The target is the prolyl-tRNA synthetase associated domain-containing protein from Senegalia massiliensis, and the binder is a minibinder of 92 residues.

Target sequence: MKTEEKVYEVLEEMNIEYELIEHPEVFTIEEARKYTSEEGIKNLFLTNKKKNKFFLVLINEDTKMDIKSFEEYIGEKRIKFANEKYLEEKMNTKPGAVSLFGLLNNEEKDIQVYLDTNIAKKEEVTFHPNNNTKTIIIKTGDMYKFLKELGYDYKFISI

Starting binder sequence: QNMYEKIRRILIRFMRYLGYSESQIEFFLQFFDYDNGNLEEFSDEDKEDLLAILANFLTPSQIRQLMREFKKNLGGEEFEKFYKVFEREFLR

Predicted complex (target, then binder):
Amino acid sequence: MKTEEKVYEVLEEMNIEYELIEHPEVFTIEEARKYTSEEGIKNLFLTNKKKNKFFLVLINEDTKMDIKSFEEYIGEKRIKFANEKYLEEKMNTKPGAVSLFGLLNNEEKDIQVYLDTNIAKKEEVTFHPNNNTKTIIIKTGDMYKFLKELGYDYKFISI
Amino acid sequence: QNMYEKIRRILIRFMRYLGYSESQIEFFLQFFDYDNGNLEEFSDEDKEDLLAILANFLTPSQIRQLMREFKKNLGGEEFEKFYKVFEREFLR
């Protein structure tokens, strides 16, 4: 089992500086914005029709994604969200806590990572460390470092 | 009105309540709408697909509140069918 403490430990082992913001559990987006001003990133955990390939797609909050264009780009006919069973099995992730840090629990290394090109324009990115009362802020370059050191090859998408 | 349309309307209202922008709601709905809006019955697979979408966007507390909105706004029989799938997928 990988806890939020494991996230911090790994970031420190990789020499990735991070800011940790602690806040109460928030229900609405307006409430959440009282504690962080950073524009969010959507973390989408997707699967194909056969449920034998898995994708983690990181897109900027305001980026629109054309599902059919994405399917064509990756060569899949029907993309669905991976359900709660796969969130747990593949990333040990609870609903609403899908993030890059779930990859620490993906021992099979069988998740293909896609990054929205708009993320490359940001100086910093934010993620929840499997805890909706905490927010981690890291430099965008350190997000790439994290993926590389974990052994994930990632691809940029512009869709 | 069919079940798809009822649920879609509830989802839009709930996401607005949570403070999602119209573009964010449109993004969410493209996944919900992808199987097209022709469903006369909201099958167990359709319910499972919706719950998968919700798990990627909403916290457990938000999902529980959404279930309360479904209970309030769907017929009792329709809600009970949906709740059985939700209970199976989330409350074990």
């Amino acid at each position: 089992m990988k806890t939020e403490e494991k996230v911090y430990e790994v970031l420190e082992e990789m020499n990735i500086e991070y800011e940790l913001i602690e806040h109460p559990e928030v229900f609405t987006i307006e409430e959440a914005r009282k504690y962080t001003s950073e524009e969010g990133i959507k973390n989408l955990f997707l699967t194909n029709k056969k449920k034998n390939k898995f994708f983690l797609v990181l897109i900027n909050e305001d980026t629109k994604m054309d599902i059919k264009s994405f399917e064509e780009y990756i060569g899949e006919k029907r993309i669905k969200f991976a359900n709660e069973k796969y969130l747990e099995e593949k990333m040990n992730t609870k609903p609403g806590a899908v993030s890059l840090f779930g990859l620490l629990n993906n021992e099979e290394k069988d998740i293909q990572v896609y990054l929205d090109t708009n993320i490359a324009k940001k100086e910093e990115v934010t993620f929840h460390p499997n805890n909706n009362t905490k927010t981690i802020i890291i430099k965008t370059g350190d997000m790439y470092k994290f993926l590389k050191e974990l052994g994930y090859d990632y691809k940029f998408i512009s869709i | 009105q069919n079940m798809y349309e009822k649920i879609r309307r509830i989802l839009i209202r709930f996401m607005r309540y949570l403070g999602y922008s119209e573009s964010q709601i449109e993004f969410f709905l493209q996944f919900f709408d992808y199987d097209n809006g022709n469903l006369e019955e909201f099958s167990d697979e359709d319910k499972e697909d919706l719950l998968a979408i919700l798990a990627n966007f909403l916290t457990p507390s938000q999902i529980r509140q959404l279930m309360r909105e479904f209970k309030k706004n769907l017929g009792g029989e329709e809600f009970e069918k949906f709740y059985k799938v939700f209970e199976r997928e989330f409350l074990r």

The structures here are computed models, and every gain or loss in binding is a prediction that no experiment has measured.

The first candidate makes a single change to the starting binder, N56Q, in the middle of helix 3. As long as N56Q is included, the binder is predicted to outbind the parent sequence, meaning the best design so far. In the parent, the binder's N56 side chain hydrogen-bonds to the backbone of the target's F45 and A82 and packs against the target's F81. Q56 keeps all of that and also packs on F45, L87 and V98 of the target. Glutamine has the same amide group as asparagine on a longer side chain, so the likely benefit is extra reach without loss of the polar contacts. N56Q is carried forward.

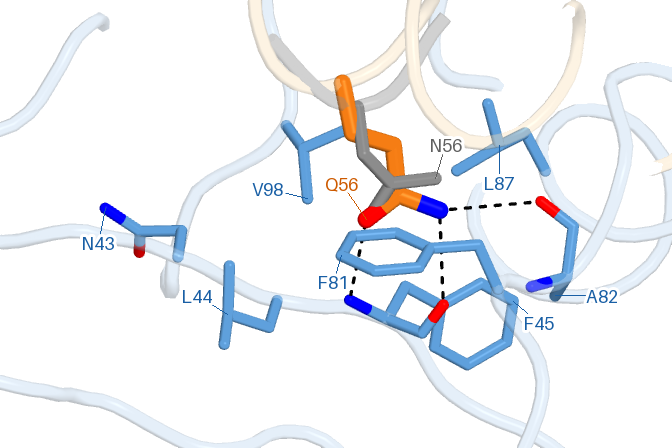
N56Q on the binder, with the old side chain in gray, the new one in orange and the target's N43, L44, F45, F81, A82, L87 and V98 in blue. These views use one predicted model apiece and draw its polar contacts as dashes; a bond that most other predictions lack is treated as absent in the text.

The next candidate carries two changes, F31Y in helix 2 and D49Y in helix 3. The F31Y/D49Y variant's affinity probably sinks far below that of the parent sequence. The binder's F31 packs on the target's I67 and F81, and Y31 still does. D49 is different: in the parent it forms a salt bridge with the target's K80, while Y49 only packs on K80 and F81. The binder's E45 loses its own salt bridge to K80 as well. Swapping an acid for a neutral ring beside a lysine gives up charge pairing, which may explain part of the drop, but the two changes were not tested apart. The parent stays as it was.

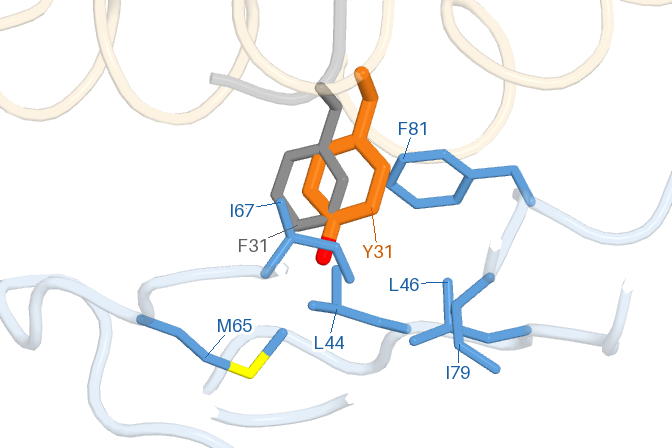
F31Y on the binder, shown with the target's L44, L46, M65, I67, I79 and F81.

The candidate after that combines D35L, near the end of helix 2, with K47V, in helix 3. The interaction made by the D35L/K47V variant is predicted to gain strength over the parent sequence. The contacts make this a puzzle. D35 forms a salt bridge with the target's R78, and L35 hardly meets that arginine at all. Position 47 has no steady contact with the target before or after. Elsewhere, the binder's Q30 gains a hydrogen bond to the backbone of the target's T63 and its F31 gains packing on L44, yet Y17 and L18 lose their packing on the target's F27. These shifts don't clearly account for the gain, and neither change can be credited alone. What can be said is that the D35 salt bridge appears dispensable in this setting. Both changes are carried forward.

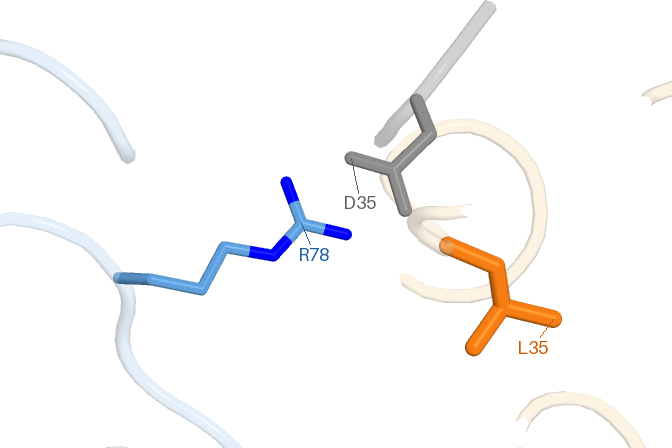
D35L on the binder, with the old binder laid onto the new pose and the target's R78 drawn.

Next comes A52R, a single change in helix 3. With A52R, the predicted hold of the binder on the target loosens greatly. In the parent, the binder's A52 is a small side chain resting against the target's F81 and N83. The model does not settle on a reliable placement for R52, so its new contacts can't be described. A plausible reason is size and charge together: arginine is long and positively charged, and it replaces a tiny nonpolar side chain packed against an aromatic ring. The parent keeps its alanine.

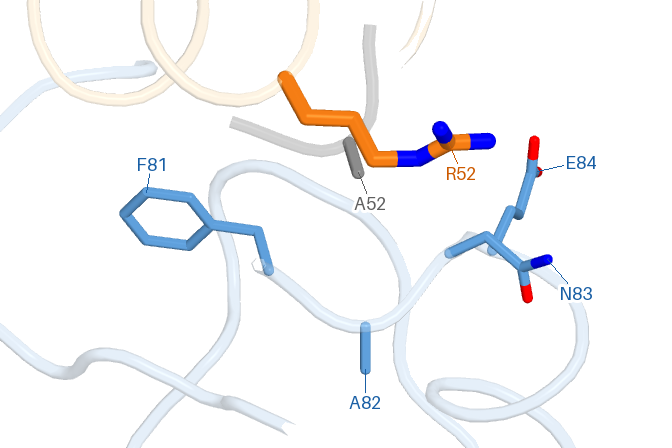
A52R on the binder, shown with the target's F81, A82, N83 and E84.

Position 52 is changed again in the next candidate, this time to a modest nonpolar residue, as A52V, together with Q62H in helix 4. It would seem that A52V/Q62H leaves the predicted affinity for the target lower. V52 still packs on the target's F81 and N83, just as A52 does, and position 62 has no steady target contact in either version. The whole binder shifts in the model, however. Its F27 trades contacts with the target's I59 and E61 for one with L44, and its Q30 exchanges a hydrogen bond to the T63 backbone for one to the I67 backbone. Valine's extra bulk could be what disturbs the fit, although Q62H was changed at the same time. The parent is unchanged.

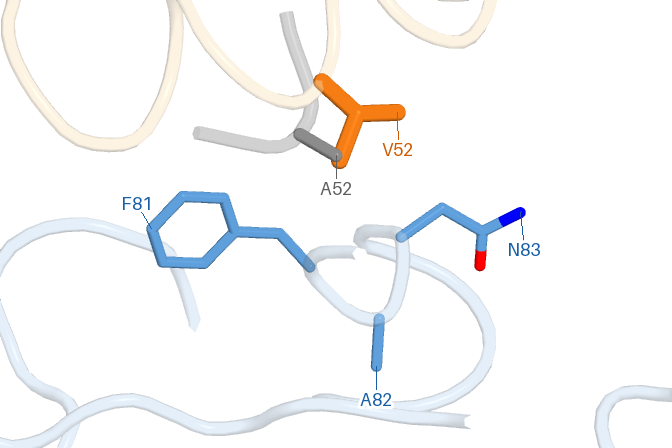
A52V on the binder, shown with the target's F81, A82 and N83.

The following candidate pairs F31Y, in helix 2, with L58E, in the loop after helix 3. As long as F31Y/L58E is included, the binder is expected to underperform the parent sequence by a wide margin. In the current parent, the binder's F31 packs on four nonpolar target residues: L44, M65, I67 and F81. Y31 keeps the last three and loses L44. The backbone of residue 58 stays hydrogen-bonded to the target's G96 whether the side chain is leucine or glutamate. Tyrosine brings a polar hydroxyl into a greasy patch, a probable cost, but the new negative charge at 58 may matter too. F31Y has now appeared in two poor candidates, each time with a partner, so the evidence against it is suggestive rather than clean. F31 and L58 both stay.

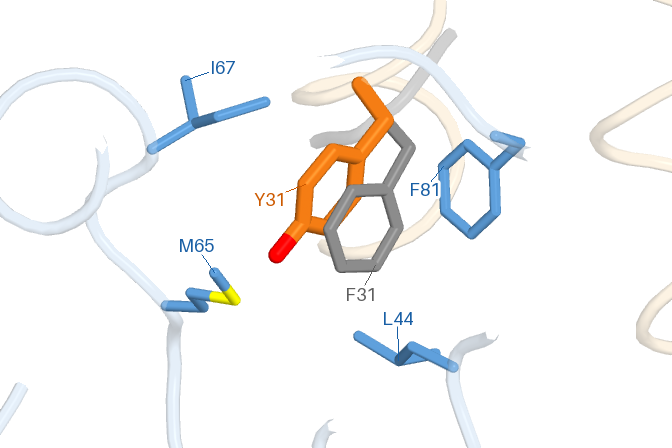
F31Y on the binder, shown with the target's L44, M65, I67 and F81.

Now helix 3 again, with the single change Q56K. The Q56K variant's affinity probably sinks far below that of the parent sequence. The binder's Q56 is well connected: its side chain hydrogen-bonds to the backbone of the target's F45 and A82 and packs on F45, F81 and V98, while its own backbone hydrogen-bonds to K42. For K56 the model gives no trustworthy placement, so which of these contacts survive is unknown. Lysine is of similar length but ends in a positive charge instead of a neutral amide, and that charge is probably unwelcome among these largely nonpolar neighbors. Glutamine remains.

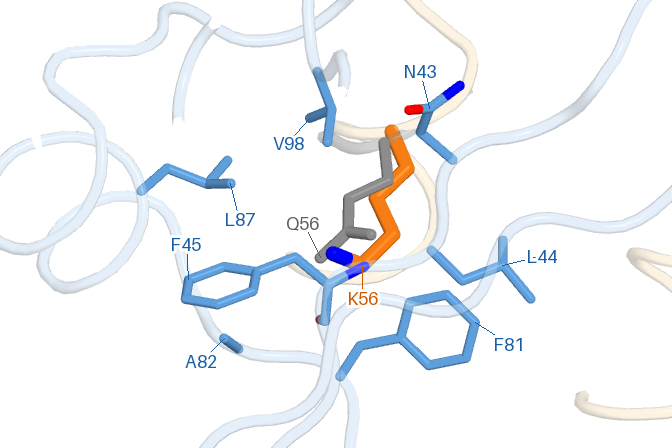
Q56K on the binder, laid onto the earlier design's pose, with the target's N43, L44, F45, F81, A82, L87 and V98.

The next candidate joins Y34F, in helix 2, to E89D, in helix 5. The interaction made by the Y34F/E89D variant is predicted to keep roughly the strength of the parent sequence. The binder's Y34 hydrogen-bonds to the target's E71 and packs on I67, E71 and R78. F34 has no hydroxyl, loses the bond to E71, and packs on I67 and K68 instead. At position 89, either acid makes only slight contact with the target. The binder's E45 and D49 meanwhile pick up salt bridges to the target's R78, which may offset what is lost at 34. With no clear gain, the parent keeps Y34 and E89.

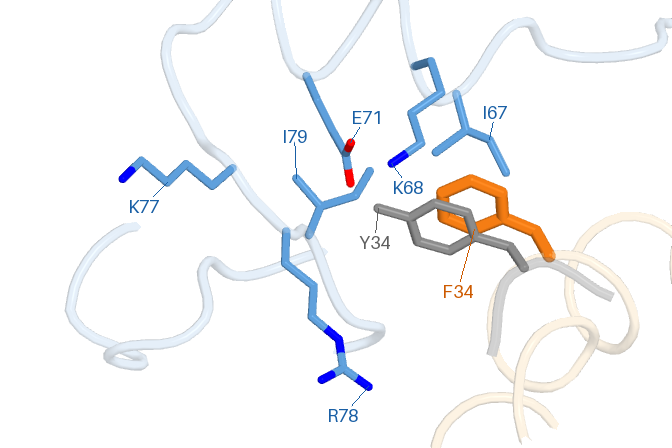
Y34F on the binder, shown with the target's I67, K68, E71, K77, R78 and I79.

S23N follows, alone, at the beginning of helix 2. With S23N, the predicted hold of the binder on the target is essentially unchanged. The binder's S23 only grazes the target's E61, and N23 has no steady contact with the target. One small polar residue replaces another at the margin of the interface, so a flat result is unsurprising. The serine stays.

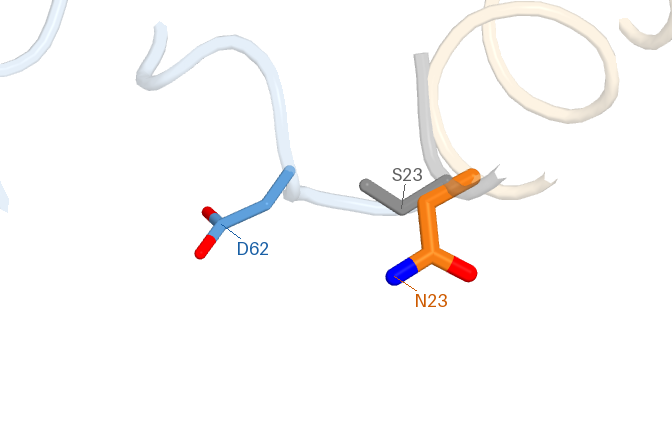
S23N on the binder, shown with the target's D62.

The next candidate contains N36V, in the loop after helix 2, and A52E, in helix 3. It would seem that N36V/A52E leaves the predicted affinity for the target much lower. The binder's N36 has only a passing contact with the target's R78, and V36 has none that lasts. At 52, glutamate still packs on the target's N83 but loses the contact with F81 that alanine makes. The pose moves as well, and the binder's F31 loses its packing on the target's M65. A charged, longer side chain is a poor substitute for a small nonpolar one against F81, which is the likelier source of trouble, though N36V came along with it. A52 is retained.

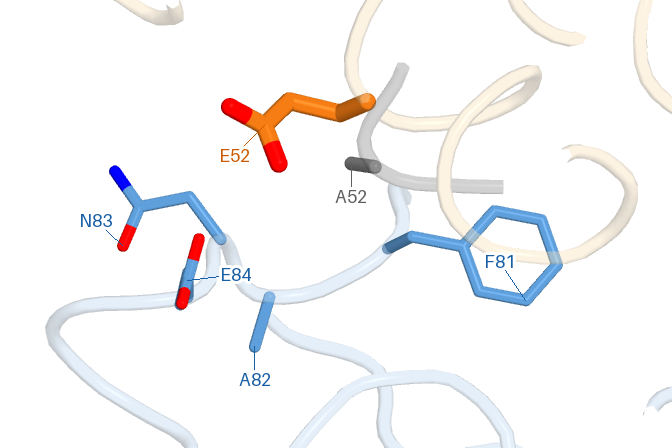
A52E on the binder, shown with the target's F81, A82, N83 and E84.

Then comes Q24R, in helix 2, with P60L, at the start of helix 4. As long as Q24R/P60L is included, the binder is predicted to outbind the parent sequence. The binder's Q24 hydrogen-bonds to the target's E61 and packs on it; R24 forms a salt bridge with the same residue. P60 packs on the target's P95, and L60 only brushes it. Placing a positive charge opposite E61 is sensible chemistry and may well drive the gain, but P60L was never separated from it. Both changes are carried forward.

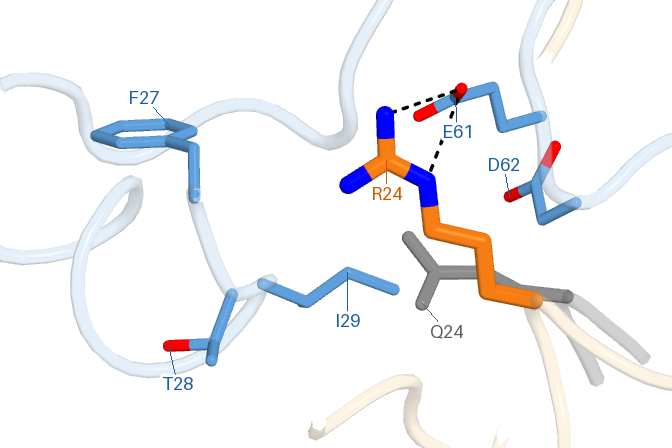
Q24R on the binder, shown with the target's F27, T28, I29, E61 and D62.

Position 24 is then changed to the opposite charge, as R24D, along with A55F in helix 3. The R24D/A55F variant's affinity probably sinks below that of the parent sequence. D24 finds a salt bridge with the target's K42 but now sits near E61, which has the same negative charge. The binder's A55 packs on the target's P95, and F55 does so too while adding E84 and L87; the backbone hydrogen bond from 55 to G96 persists. More contact at 55 therefore doesn't bring a better prediction. Repulsion from E61 is a reasonable suspect, without being proven. R24 and A55 stay.

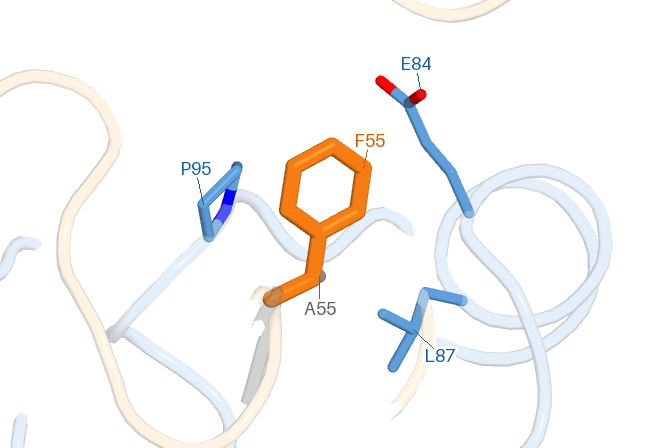
A55F on the binder, shown with the target's E84, L87 and P95.

Another single change at the start of helix 2 is S23K. The interaction made by the S23K variant is predicted to keep about the strength of the parent sequence. Like S23, K23 makes only slight contact with the target's E61. The opposite charges might have paired, but the model shows no salt bridge, which fits the flat result. The serine remains.

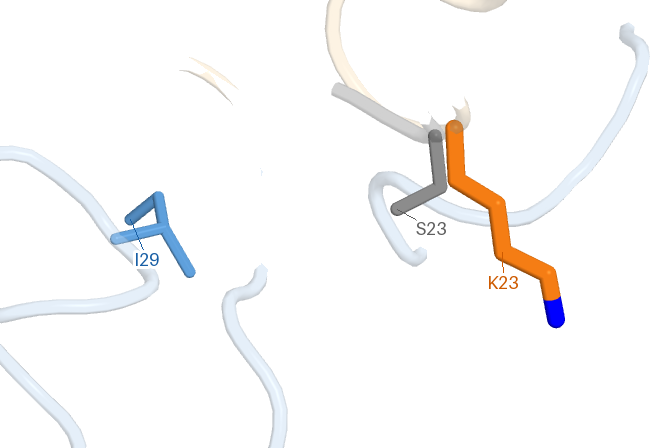
S23K on the binder, shown with the target's I29.

The next candidate changes two residues of helix 2, as R24L/Q30R. With R24L/Q30R, the predicted hold of the binder on the target loosens. L24 packs on the target's T28 and gives up the salt bridge to E61. The binder's Q30 side chain hydrogen-bonds to the backbone of the target's T63 and M65 and packs on K64; R30 keeps only the bond to M65. Losing the charge pair at 24 is one likely cost, but the lost contacts at 30 could weigh just as much. Neither change is kept.

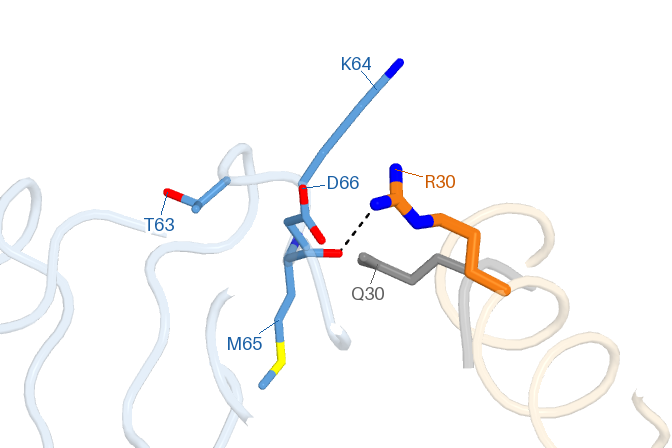
Q30R on the binder, shown with the target's T63, K64, M65 and D66.

T59V, in the loop before helix 4, is next, with E89K in helix 5. It would seem that T59V/E89K leaves the predicted affinity for the target about where it was. The binder's T59 packs on the target's E25, and V59 keeps that contact while adding N132. K89 packs on the target's E84, which E89 only grazes. These additions are modest and near the edge of the contact area, and they yield no clear predicted benefit. The parent stays.

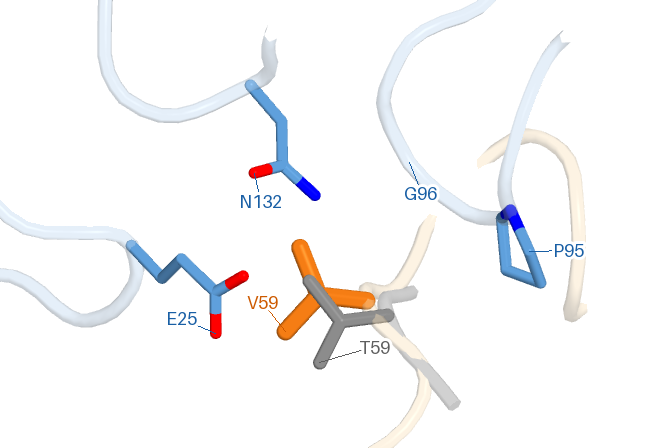
T59V on the binder, shown with the target's E25, P95, G96 and N132.

The next candidate joins F27H, in helix 2, to A55Y, in helix 3. As long as F27H/A55Y is included, the binder is expected to underperform the parent sequence. The binder's F27 packs on the target's K42, I59 and E61. H27 leaves K42 and I59, hydrogen-bonds to the backbone of E61, and packs on D62, T63 and K64. Y55 gains much: packing on E84, L87 and K94, plus a hydrogen bond to the backbone of T93, with P95 and G96 still engaged. Since those gains don't rescue the prediction, replacing a greasy ring with a more polar one at 27 is a likely cost, though the pair was not split. F27 and A55 are kept.

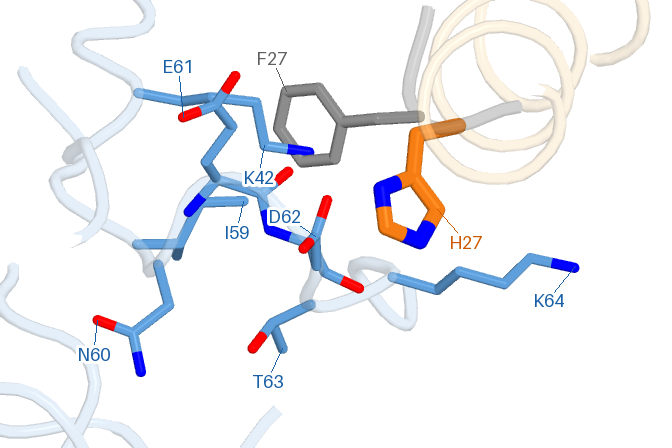
F27H on the binder, shown with the target's K42, I59, N60, E61, D62, T63 and K64.

The overall best design is the one that added Q24R/P60L to the earlier N56Q and D35L/K47V. It is predicted to bind far better than the starting binder.

Final binder sequence: QNMYEKIRRILIRFMRYLGYSESRIEFFLQFFDYLNGNLEEFSDEDVEDLLAILAQFLTLSQIRQLMREFKKNLGGEEFEKFYKVFEREFLR

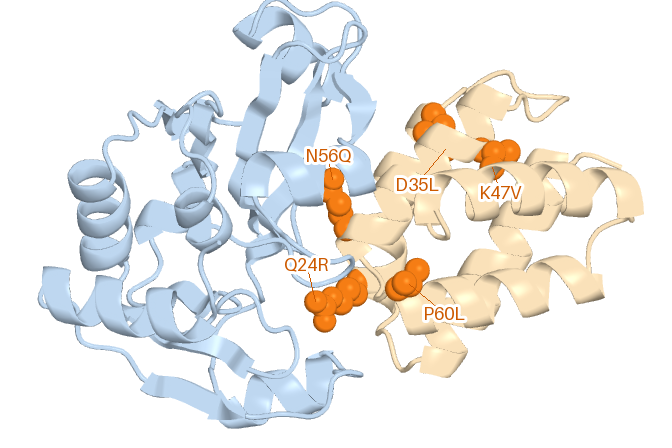
The whole final complex, with the target in pale blue, the binder in pale orange, and the side chains that differ from the starting binder as orange spheres.

What do the predictions favor against this target? At the center, they favor a neutral side chain at binder position 56 that is long enough to pack well and able to hydrogen-bond to the backbone of the target's F45 and A82. Glutamine does this better than asparagine, and lysine is strongly disfavored. Next to it, position 52 should stay small and nonpolar against the target's F81: arginine alone is predicted to be very harmful, and valine and glutamate both appear in weaker candidates, though with partners.

In helix 2, F31 suits the nonpolar patch formed by the target's L44, M65, I67 and F81, and F27 suits the ground around K42 and I59. Tyrosine at 31 and histidine at 27 appear only in losing pairs, so avoiding them is sensible but not settled. Position 24 seems to want a positive charge facing the target's E61, since aspartate and leucine there both accompany losses. Q30 is best left alone, on similarly shared evidence.

Acids at 45 and 49 match the target's K80, and a tyrosine at 49 came with a large predicted loss. By contrast, the acid at 35 can go, even though it pairs with R78. Position 55 gains contacts from large aromatic residues without any predicted gain in binding, so alanine is the safer choice. Positions 23, 59 and 89 tolerate the changes tried and offer little leverage. The broader lesson is that adding contacts is not enough: the predictions favor side chains whose size, charge and polarity match what they face.